The binder, an antibody Fv, covered a patch of LeuO, a probable HTH-type transcriptional regulator from Salmonella enterica. The patch spanned helices, short strands and their connecting loops, and mixed exposed aromatic rings with polar and charged side chains.

Target sequence: MPEVKTEKPHLLDMGKPQLRMVDLNLLTVFDAVMQEQNITRAAHTLGMSQPAVSNAVARLKVMFNDELFVRYGRGIQPTARAFQLFGSVRQALQLGAK

Starting design: VH: EVQLQQSGAELVRAGSSVKMSCKASGYTFTYSYMNWVKQRPGQGLEWIGYIILGVGTPKYNEKFKGKTTLTVDKSSSTAYMQLRSLTSEDSAVYFCARRDGGTEDSLKIYWGQGTTLTVSS VL: DIQMTQTTSSLSASLGDRVTISCRASQDIDKELNWYQQKPDGTVKLLIYYASNLASGVPSRFSGSGSGTDYSLTISNLEQEDIATYFCQQIFGRNKTFGGGTKLEIK

Structure prediction before any mutation:
């Protein structure tokens, strides 16, 4: 019922009791794209198709209200916002992976 | 402007290990990609790998796996590179180069001053 | 690994000249290429990112161009401070390889 705030994302929102599978899958994609700096390589790391990774990135953009990854040719450059969020994402993944 | 301060020159014996550091001055903590680069005299630049500051997950050029360990201290925003089993081929200047987040109209990469490593027989 | 070739290792030119430094990749790198300047004192800075974008604080007499496998750095109106070695680097592959460098001297 409690939803992501309309203006800014709050990745660790207390409103959801535990949606680990849904949130963890999206956060895992965010992490892999940050680590690989390449959508195709992230997909291979995750065992996902490239379209599935691209769809997950699109959902992350909506969730965090930010482009997150800017294209330069086929390469990507994380936004400053993506780097700011990365610490919270890593912390959430570590807690979820207990 | 971000300035990277690398640790001082090292003279070490072959077979030993060395650990050098790279720290951003003037600020506490910022997530970014911290790259490491080797430069031997007359051989140009070799990319060693990177580590994401604050996270501590490294990625390596395959040539340097086994030789190199990249780590980070989150509390001090300091990146470290350890080289093991040193040989004369490891004598070089080692740079850190930090890439921060950007927009489509800007990319910023800041280079440290380099750390000279001399390996003696 | 993607090999980056700068066939000219050393170049002499006069003040005010226009020079072009070439860099070739062993495969298409889709403009994912940076240019760096290393001064004689060893300091390194970014000049051009993604083949053609001028980095902040770099004089407009520097420019980059190219696509596919062939890239170039052009310096117009050479100045004394441009004495340096210039490196290209591809960022397309996982291993971010550099060219061998082109040392520029002013005669």
């Amino acid at each position: 019922m409690p939803e992501v705030k309309t203006e800014k994302p709050h990745l660790l929102d207390m409103g959801k009791p535990q949606l680990r599978m849904v949130d963890l899958n999206l956060l895992t994609v965010f992490d892999a794209v940050m680590q690989e700096q390449n959508i195709t390589r992230a997909a291979h790391t995750l065992g996902m198709s490239q379209p599935a990774v691209s769809n997950a990135v699109a959902r992350l953009k909506v969730m965090f209200n930010d482009e997150l990854f800017v294209r330069y040719g086929r390469g990507i450059q994380p936004t400053a916002r993506a780097f700011q969020l990365f610490g919270s994402v890593r912390q959430a993944l570590q807690l979820g992976a207990k | 402007e971000v300035q990277l301060q690398q640790s001082g020159a090292e003279l070490v014996r072959a077979g030993s290990s060395v650990k050098m550091s790279c720290k951003a001055s003037g600020y506490t903590f910022t997530y970014s990609y911290m790259n490491w680069v080797k430069q031997r005299p007359g051989q140009g630049l070799e990319w060693i790998g990177y580590i994401i500051l604050g996270v501590g997950t490294p990625k390596y050029n395959e040539k340097f796996k086994g030789k190199t360990t990249l780590t980070v201290d989150k509390s001090s925003s300091t990146a470290y590179m350890q080289l093991r089993s040193l040989t004369s081929e490891d004598s070089a200047v080692y740079f850190c180069a930090r890439r921060d987040g950007g927009t489509e109209d800007s990319l910023k990469i800041y280079w440290g001053q380099g750390t000279t490593l001399t390996v003696s027989s | 690994d993607i090999q980056m070739t700068q066939t000219t290792s050393s170049l002499s030119a006069s003040l005010g000249d226009r020079v072009t430094i070439s860099c070739r990749a062993s495969q298409d790198i889709d403009k994912e290429l940076n240019w760096y300047q290393q001064k004689p004192d060893g300091t390194v800075k970014l000049l051009i990112y993604y083949a053609s974008n001028l980095a902040s604080g770099v004089p407009s007499r520097f420019s980059g161009s190219g696509s596919g496998t062939d890239y170039s750095l052009t310096i117009s109106n050479l100045e004394q401070e441009d004495i340096a070695t210039y490196f290209c680097q591809q960022i397309f592959g996982r291993n971010k390889t550099f060219g061998g460098g082109t040392k520029l001297e002013i005669k």

Nothing was measured in the lab: all structures were predicted, and each effect was judged by computation. Numbering runs sequentially along each chain, without an antibody numbering scheme. Each variant was built from and compared with the reference, meaning the best design up to that point.

## Variant 1: heavy-chain D105Y, light-chain R94Q

Together, heavy-chain D105Y and light-chain R94Q were predicted to impair binding. Heavy-chain D105 had made no consistent contact, whereas light-chain R94 had formed a salt bridge with target E36 and rested against target R41. Losing that charge pair may have mattered, but the variant could not be placed reliably on the target. The starting design remained the reference.

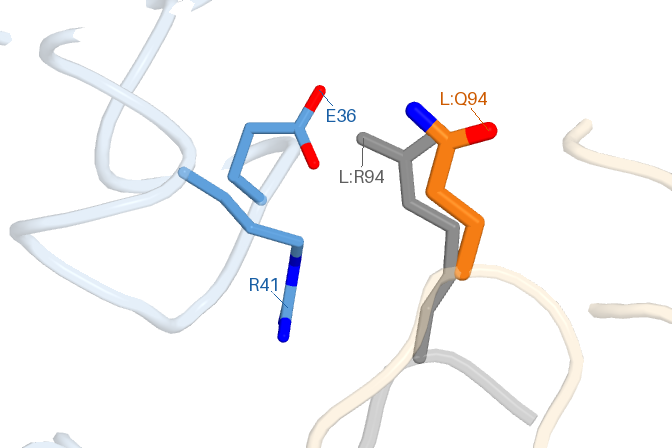
Light-chain R94Q is shown with the old side chain in gray, the new one in orange, and target E36 and R41 in blue. Throughout, dashed lines are the polar contacts of just the one model drawn; the text counts only contacts that most of the models share.

## Variant 2: heavy-chain Y31D and R99Q

Predicted affinity rose with heavy-chain Y31D and R99Q, and both were carried forward. In CDR-H1, the aspartate lay against target F83, as the tyrosine had. In CDR-H3, the glutamine kept the arginine's hydrogen bond to target Q77 but not the one to Q37. These contacts did not explain the gain, and neither change could be credited alone.

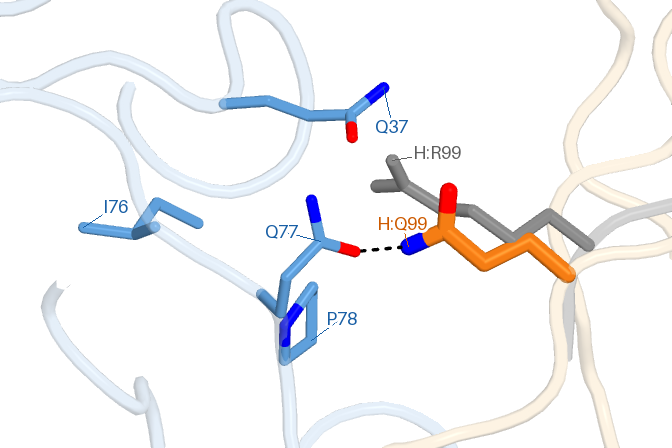
Heavy-chain R99Q is shown with target Q37, Q77 and P78.

## Variant 3: heavy-chain G101P

Heavy-chain G101P was expected to enhance affinity and joined the reference. The CDR-H3 glycine had only grazed target P78, T79, A80 and F83, while proline settled against the last three. Its ring probably supplied missing nonpolar surface, and may also have stiffened the loop in a useful shape.

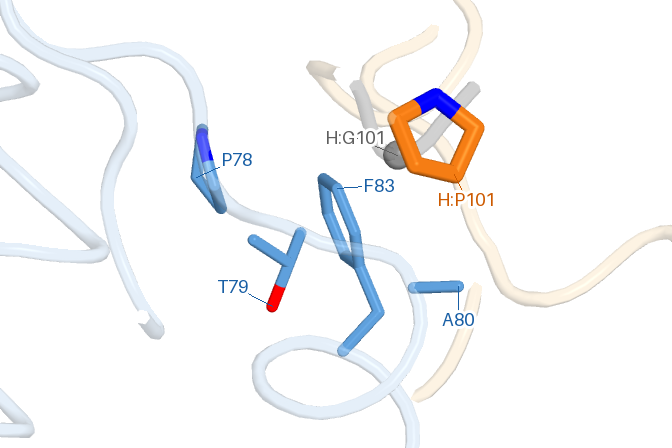
Heavy-chain G101P is shown with target P78, T79, A80 and F83.

## Variant 4: heavy-chain S32N, light-chain D30F

Predicted binding was reduced by heavy-chain S32N with light-chain D30F, so neither was kept. Serine and asparagine alike hardly reached target F83. In CDR-L1, phenylalanine leaned on target R74, which the aspartate had only brushed. That added contact may not have repaid the loss of a negative charge near an arginine, though the changes were not tested separately.

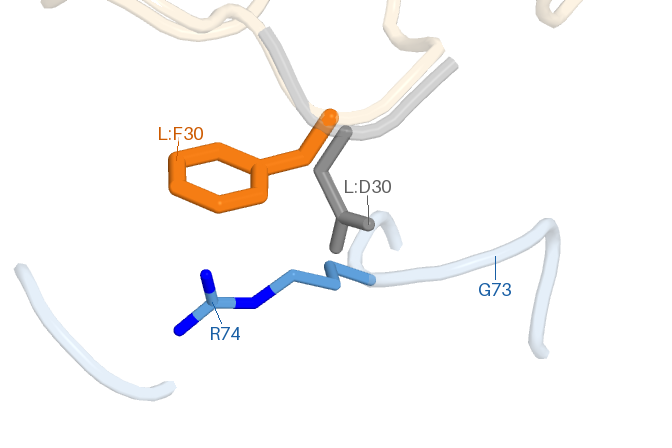
Light-chain D30F is shown with target G73 and R74.

## Variant 5: heavy-chain S32D and G102H

With heavy-chain S32D and G102H, predicted affinity fell sharply, and the reference stood. The serine had scarcely met target F83, but the CDR-H3 glycine had shared a backbone-to-backbone hydrogen bond with target P78. A bulky ring might have disturbed that close approach, or the new charge might have been poorly accommodated. No dependable model of the complex emerged to distinguish these ideas.

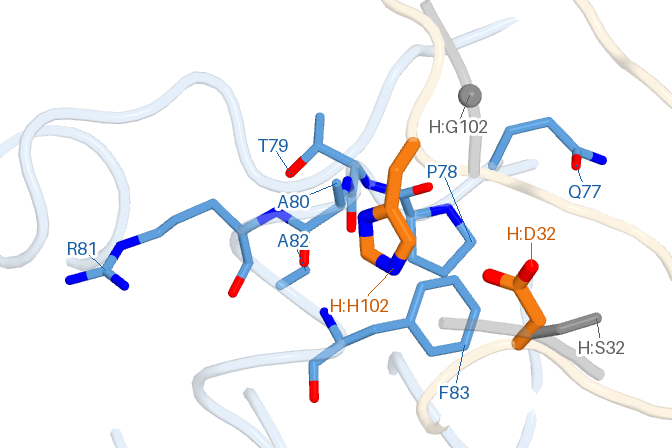
Heavy-chain G102H and S32D are overlaid on the reference pose, beside target Q77 through F83.

## Variant 6: light-chain G93A and R94K

Light-chain G93A and R94K left predicted binding essentially unchanged and were not adopted. In CDR-L3, alanine skimmed target R41 just as glycine had. Lysine gave up the arginine's salt bridge to target E36, but also its close, like-charge approach to target R41. The lost attraction and the eased repulsion may have cancelled.

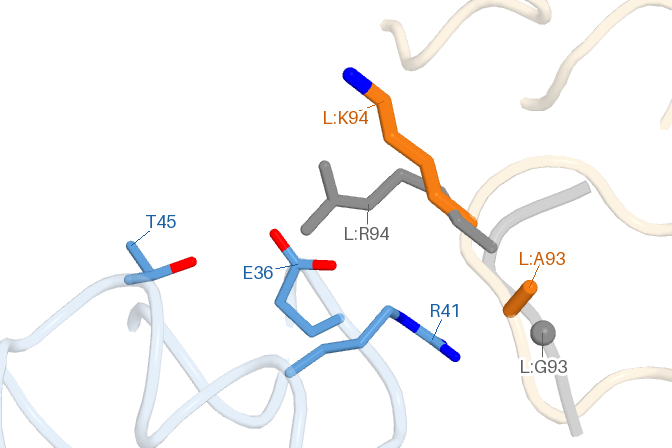
Light-chain R94K and G93A are shown with target E36, R41 and T45.

## Variant 7: heavy-chain Y50W and K59R

Predicted affinity held about level with heavy-chain Y50W and K59R, leaving the reference in place. In CDR-H2, tryptophan replaced the tyrosine's hydrogen bond to the target Q35 backbone with packing. Arginine preserved the lysine's salt bridge to target E36 and made its own bond to that backbone, possibly an even trade.

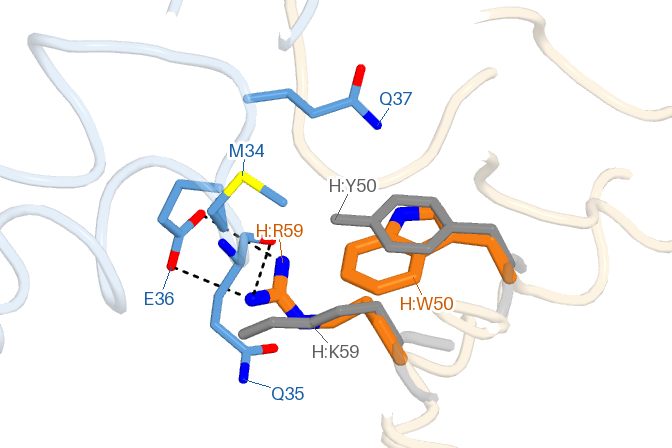
Heavy-chain K59R and Y50W are shown with target M34 through Q37.

## Variant 8: heavy-chain Y33P

Heavy-chain Y33P was predicted to impair binding severely and was discarded. This CDR-H1 tyrosine had hydrogen-bonded to the backbone of target M34 while nestling against Q37, P78 and F83. Proline has neither the reach nor the hydroxyl for those jobs, and it constrains the backbone. That was the likely cause, although the variant's placement was too uncertain to inspect.

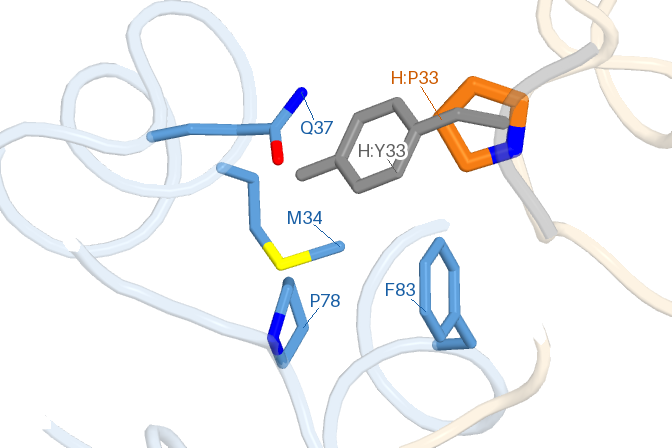
Heavy-chain Y33P is overlaid on the reference pose, beside target M34, Q37, P78 and F83.

## Variant 9: heavy-chain S32Y, light-chain G93R

Combining heavy-chain S32Y with light-chain G93R was expected to reduce affinity greatly, and both were dropped. The two positions still made only glancing contact, with target F83 and R41 respectively. Elsewhere, however, heavy-chain K59 lost its salt bridge to target E36. The larger side chains may have shifted the fit, and another positive charge near target R41 may have added to the cost.

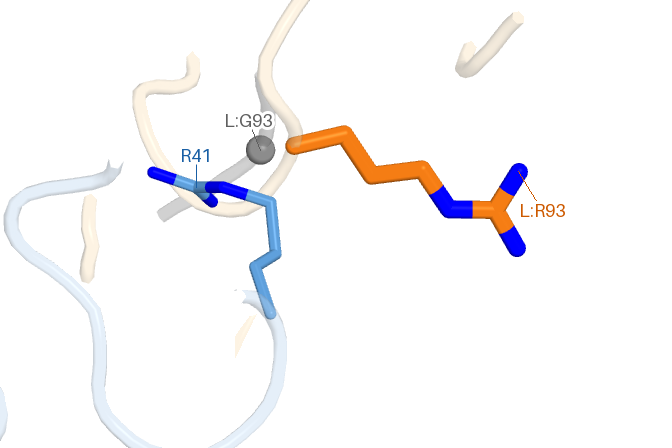
Light-chain G93R is shown with target R41.

## Variant 10: heavy-chain Y33W and T57V

Predicted affinity fell with heavy-chain Y33W and T57V, so the reference was retained. Tryptophan still covered target Q37, P78 and F83 and added Q77, but lacked the hydrogen bond to the M34 backbone. In CDR-H2, valine lay against target Q35 and R90, where threonine had hydrogen-bonded to R90. Each change removed a hydroxyl, and the extra packing apparently did not compensate.

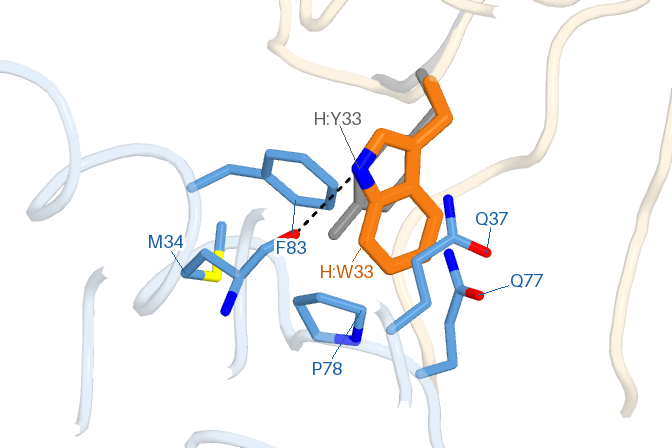
Heavy-chain Y33W is shown with target M34, Q37, Q77, P78 and F83.

## Variant 11: light-chain G93Y and R94W

Light-chain G93Y and R94W were predicted to impair binding and were set aside. Tyrosine, like glycine, hardly engaged target R41. Tryptophan only brushed target E36 and R41, and the salt bridge to E36 was gone. Variant 6 had lost that bridge without a net penalty, so the aromatic bulk or the loss of positive charge seemed a likelier cause.

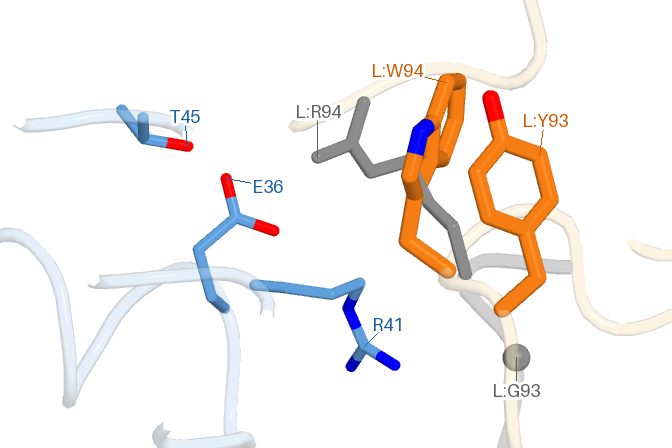
Light-chain R94W and G93Y are shown with target E36, R41 and T45.

## Variant 12: heavy-chain T57Y

Predicted binding was about the same with heavy-chain T57Y, which was not kept. Threonine's hydrogen bond to target R90 gave way to one from tyrosine to target Q35, with packing against both residues. The position seemed able to accept a larger side chain that still offered a polar contact.

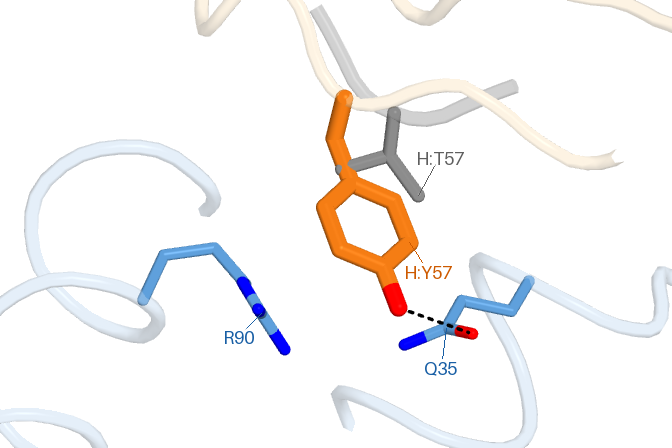
Heavy-chain T57Y is shown with target Q35 and R90.

## Variant 13: heavy-chain D31Y, light-chain G93D

Heavy-chain D31Y with light-chain G93D sent predicted affinity steeply down, and the reference stayed. Heavy-chain D31 had rested on target F83, and light-chain G93 had grazed target R41. The variant yielded no trustworthy arrangement, so contacts could not explain the drop. Restoring tyrosine may have undone part of the earlier gain, or CDR-L3 may have tolerated aspartate poorly in place of glycine.

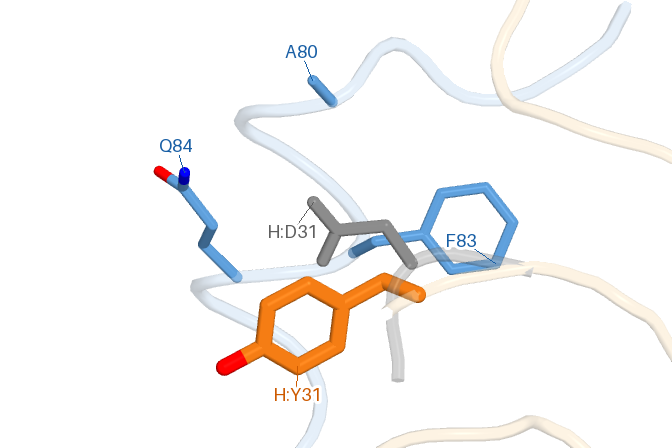
Heavy-chain D31Y is shown with target A80, F83 and Q84.

## Variant 14: heavy-chain G102T

Heavy-chain G102T was predicted to improve binding and was carried forward. Threonine preserved the backbone hydrogen bond with target P78 and added packing against target V70 and Q77. Glycine was therefore not required here. A compact side chain apparently filled available space, which the histidine in variant 5 may have exceeded.

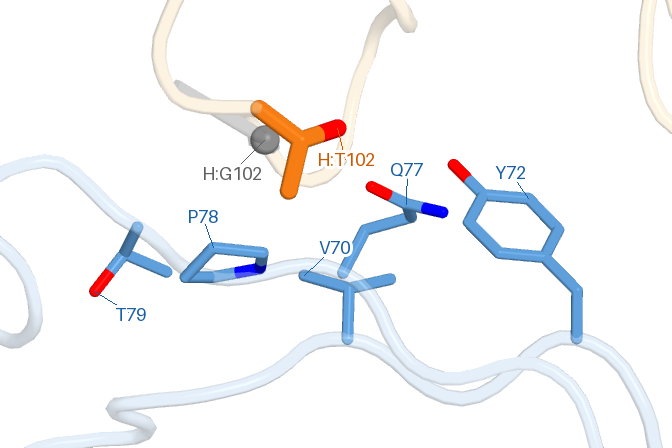
Heavy-chain G102T is shown with target V70, Q77 and P78.

## Variant 15: heavy-chain Y50F, light-chain F92D

Predicted binding was improved by heavy-chain Y50F with light-chain F92D, and both entered the reference. Light-chain F92 had only skirted target N38, R41 and R74. Aspartate hydrogen-bonded to N38, bonded to R41 through its own backbone, and formed a salt bridge with R74. Light-chain D28 and E32 also gained contacts with that arginine.

Heavy-chain F50 lay against target Q35 without the former hydrogen bond, and heavy-chain Q99 lost a bond to target Q37 that had reappeared in the reference. An acid suited to this polar, basic patch plausibly outweighed those losses, though neither change was tested alone.

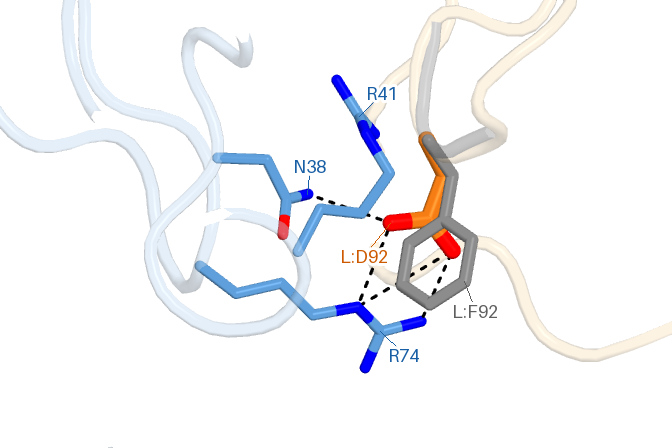
Light-chain F92D is shown with target N38, R41 and R74.

## The resulting design and the target's preferences

Variant 15 was the best overall, with predicted binding far better than at the start. It carried heavy-chain Y31D, Y50F, R99Q, G101P and G102T, plus light-chain F92D.

Final design: VH: EVQLQQSGAELVRAGSSVKMSCKASGYTFTDSYMNWVKQRPGQGLEWIGFIILGVGTPKYNEKFKGKTTLTVDKSSSTAYMQLRSLTSEDSAVYFCARQDPTTEDSLKIYWGQGTTLTVSS VL: DIQMTQTTSSLSASLGDRVTISCRASQDIDKELNWYQQKPDGTVKLLIYYASNLASGVPSRFSGSGSGTDYSLTISNLEQEDIATYFCQQIDGRNKTFGGGTKLEIK

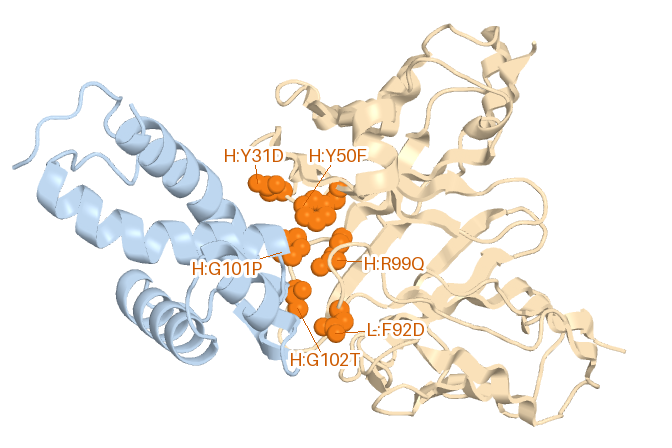
The whole final complex is shown with the target in pale blue, the binder in pale orange, and side chains that differ from the start as orange spheres.

The predictions favored close packing around target P78 and F83. That meant tyrosine at heavy-chain 33, supplying both ring and hydroxyl, proline at 101, and a compact threonine at 102 with its backbone bond intact. Heavy-chain D31 and Q99 were favored as a pair.

Along target Q35, E36 and R90, the favored designs had an aromatic ring at heavy-chain 50, a hydrogen-bonding side chain at 57 and a positive charge at 59. Nonpolar heavy-chain I52 and V55 covered target F86, and light-chain Y49 and Y50 met target Y72, though none of these four was varied. Near target N38, R41 and R74, the predictions favored acidic residues at light-chain 92 and, less certainly, 30.

The clearest thing to avoid was proline at heavy-chain 33. Paired changes also argued against enlarging heavy-chain S32, putting histidine at heavy-chain 102, removing the hydroxyls at heavy-chain 33 and 57 together, or placing bulky or charged residues at light-chain 93. Added contact alone did not reliably raise predicted affinity, particularly when it came at the expense of hydrogen bonds.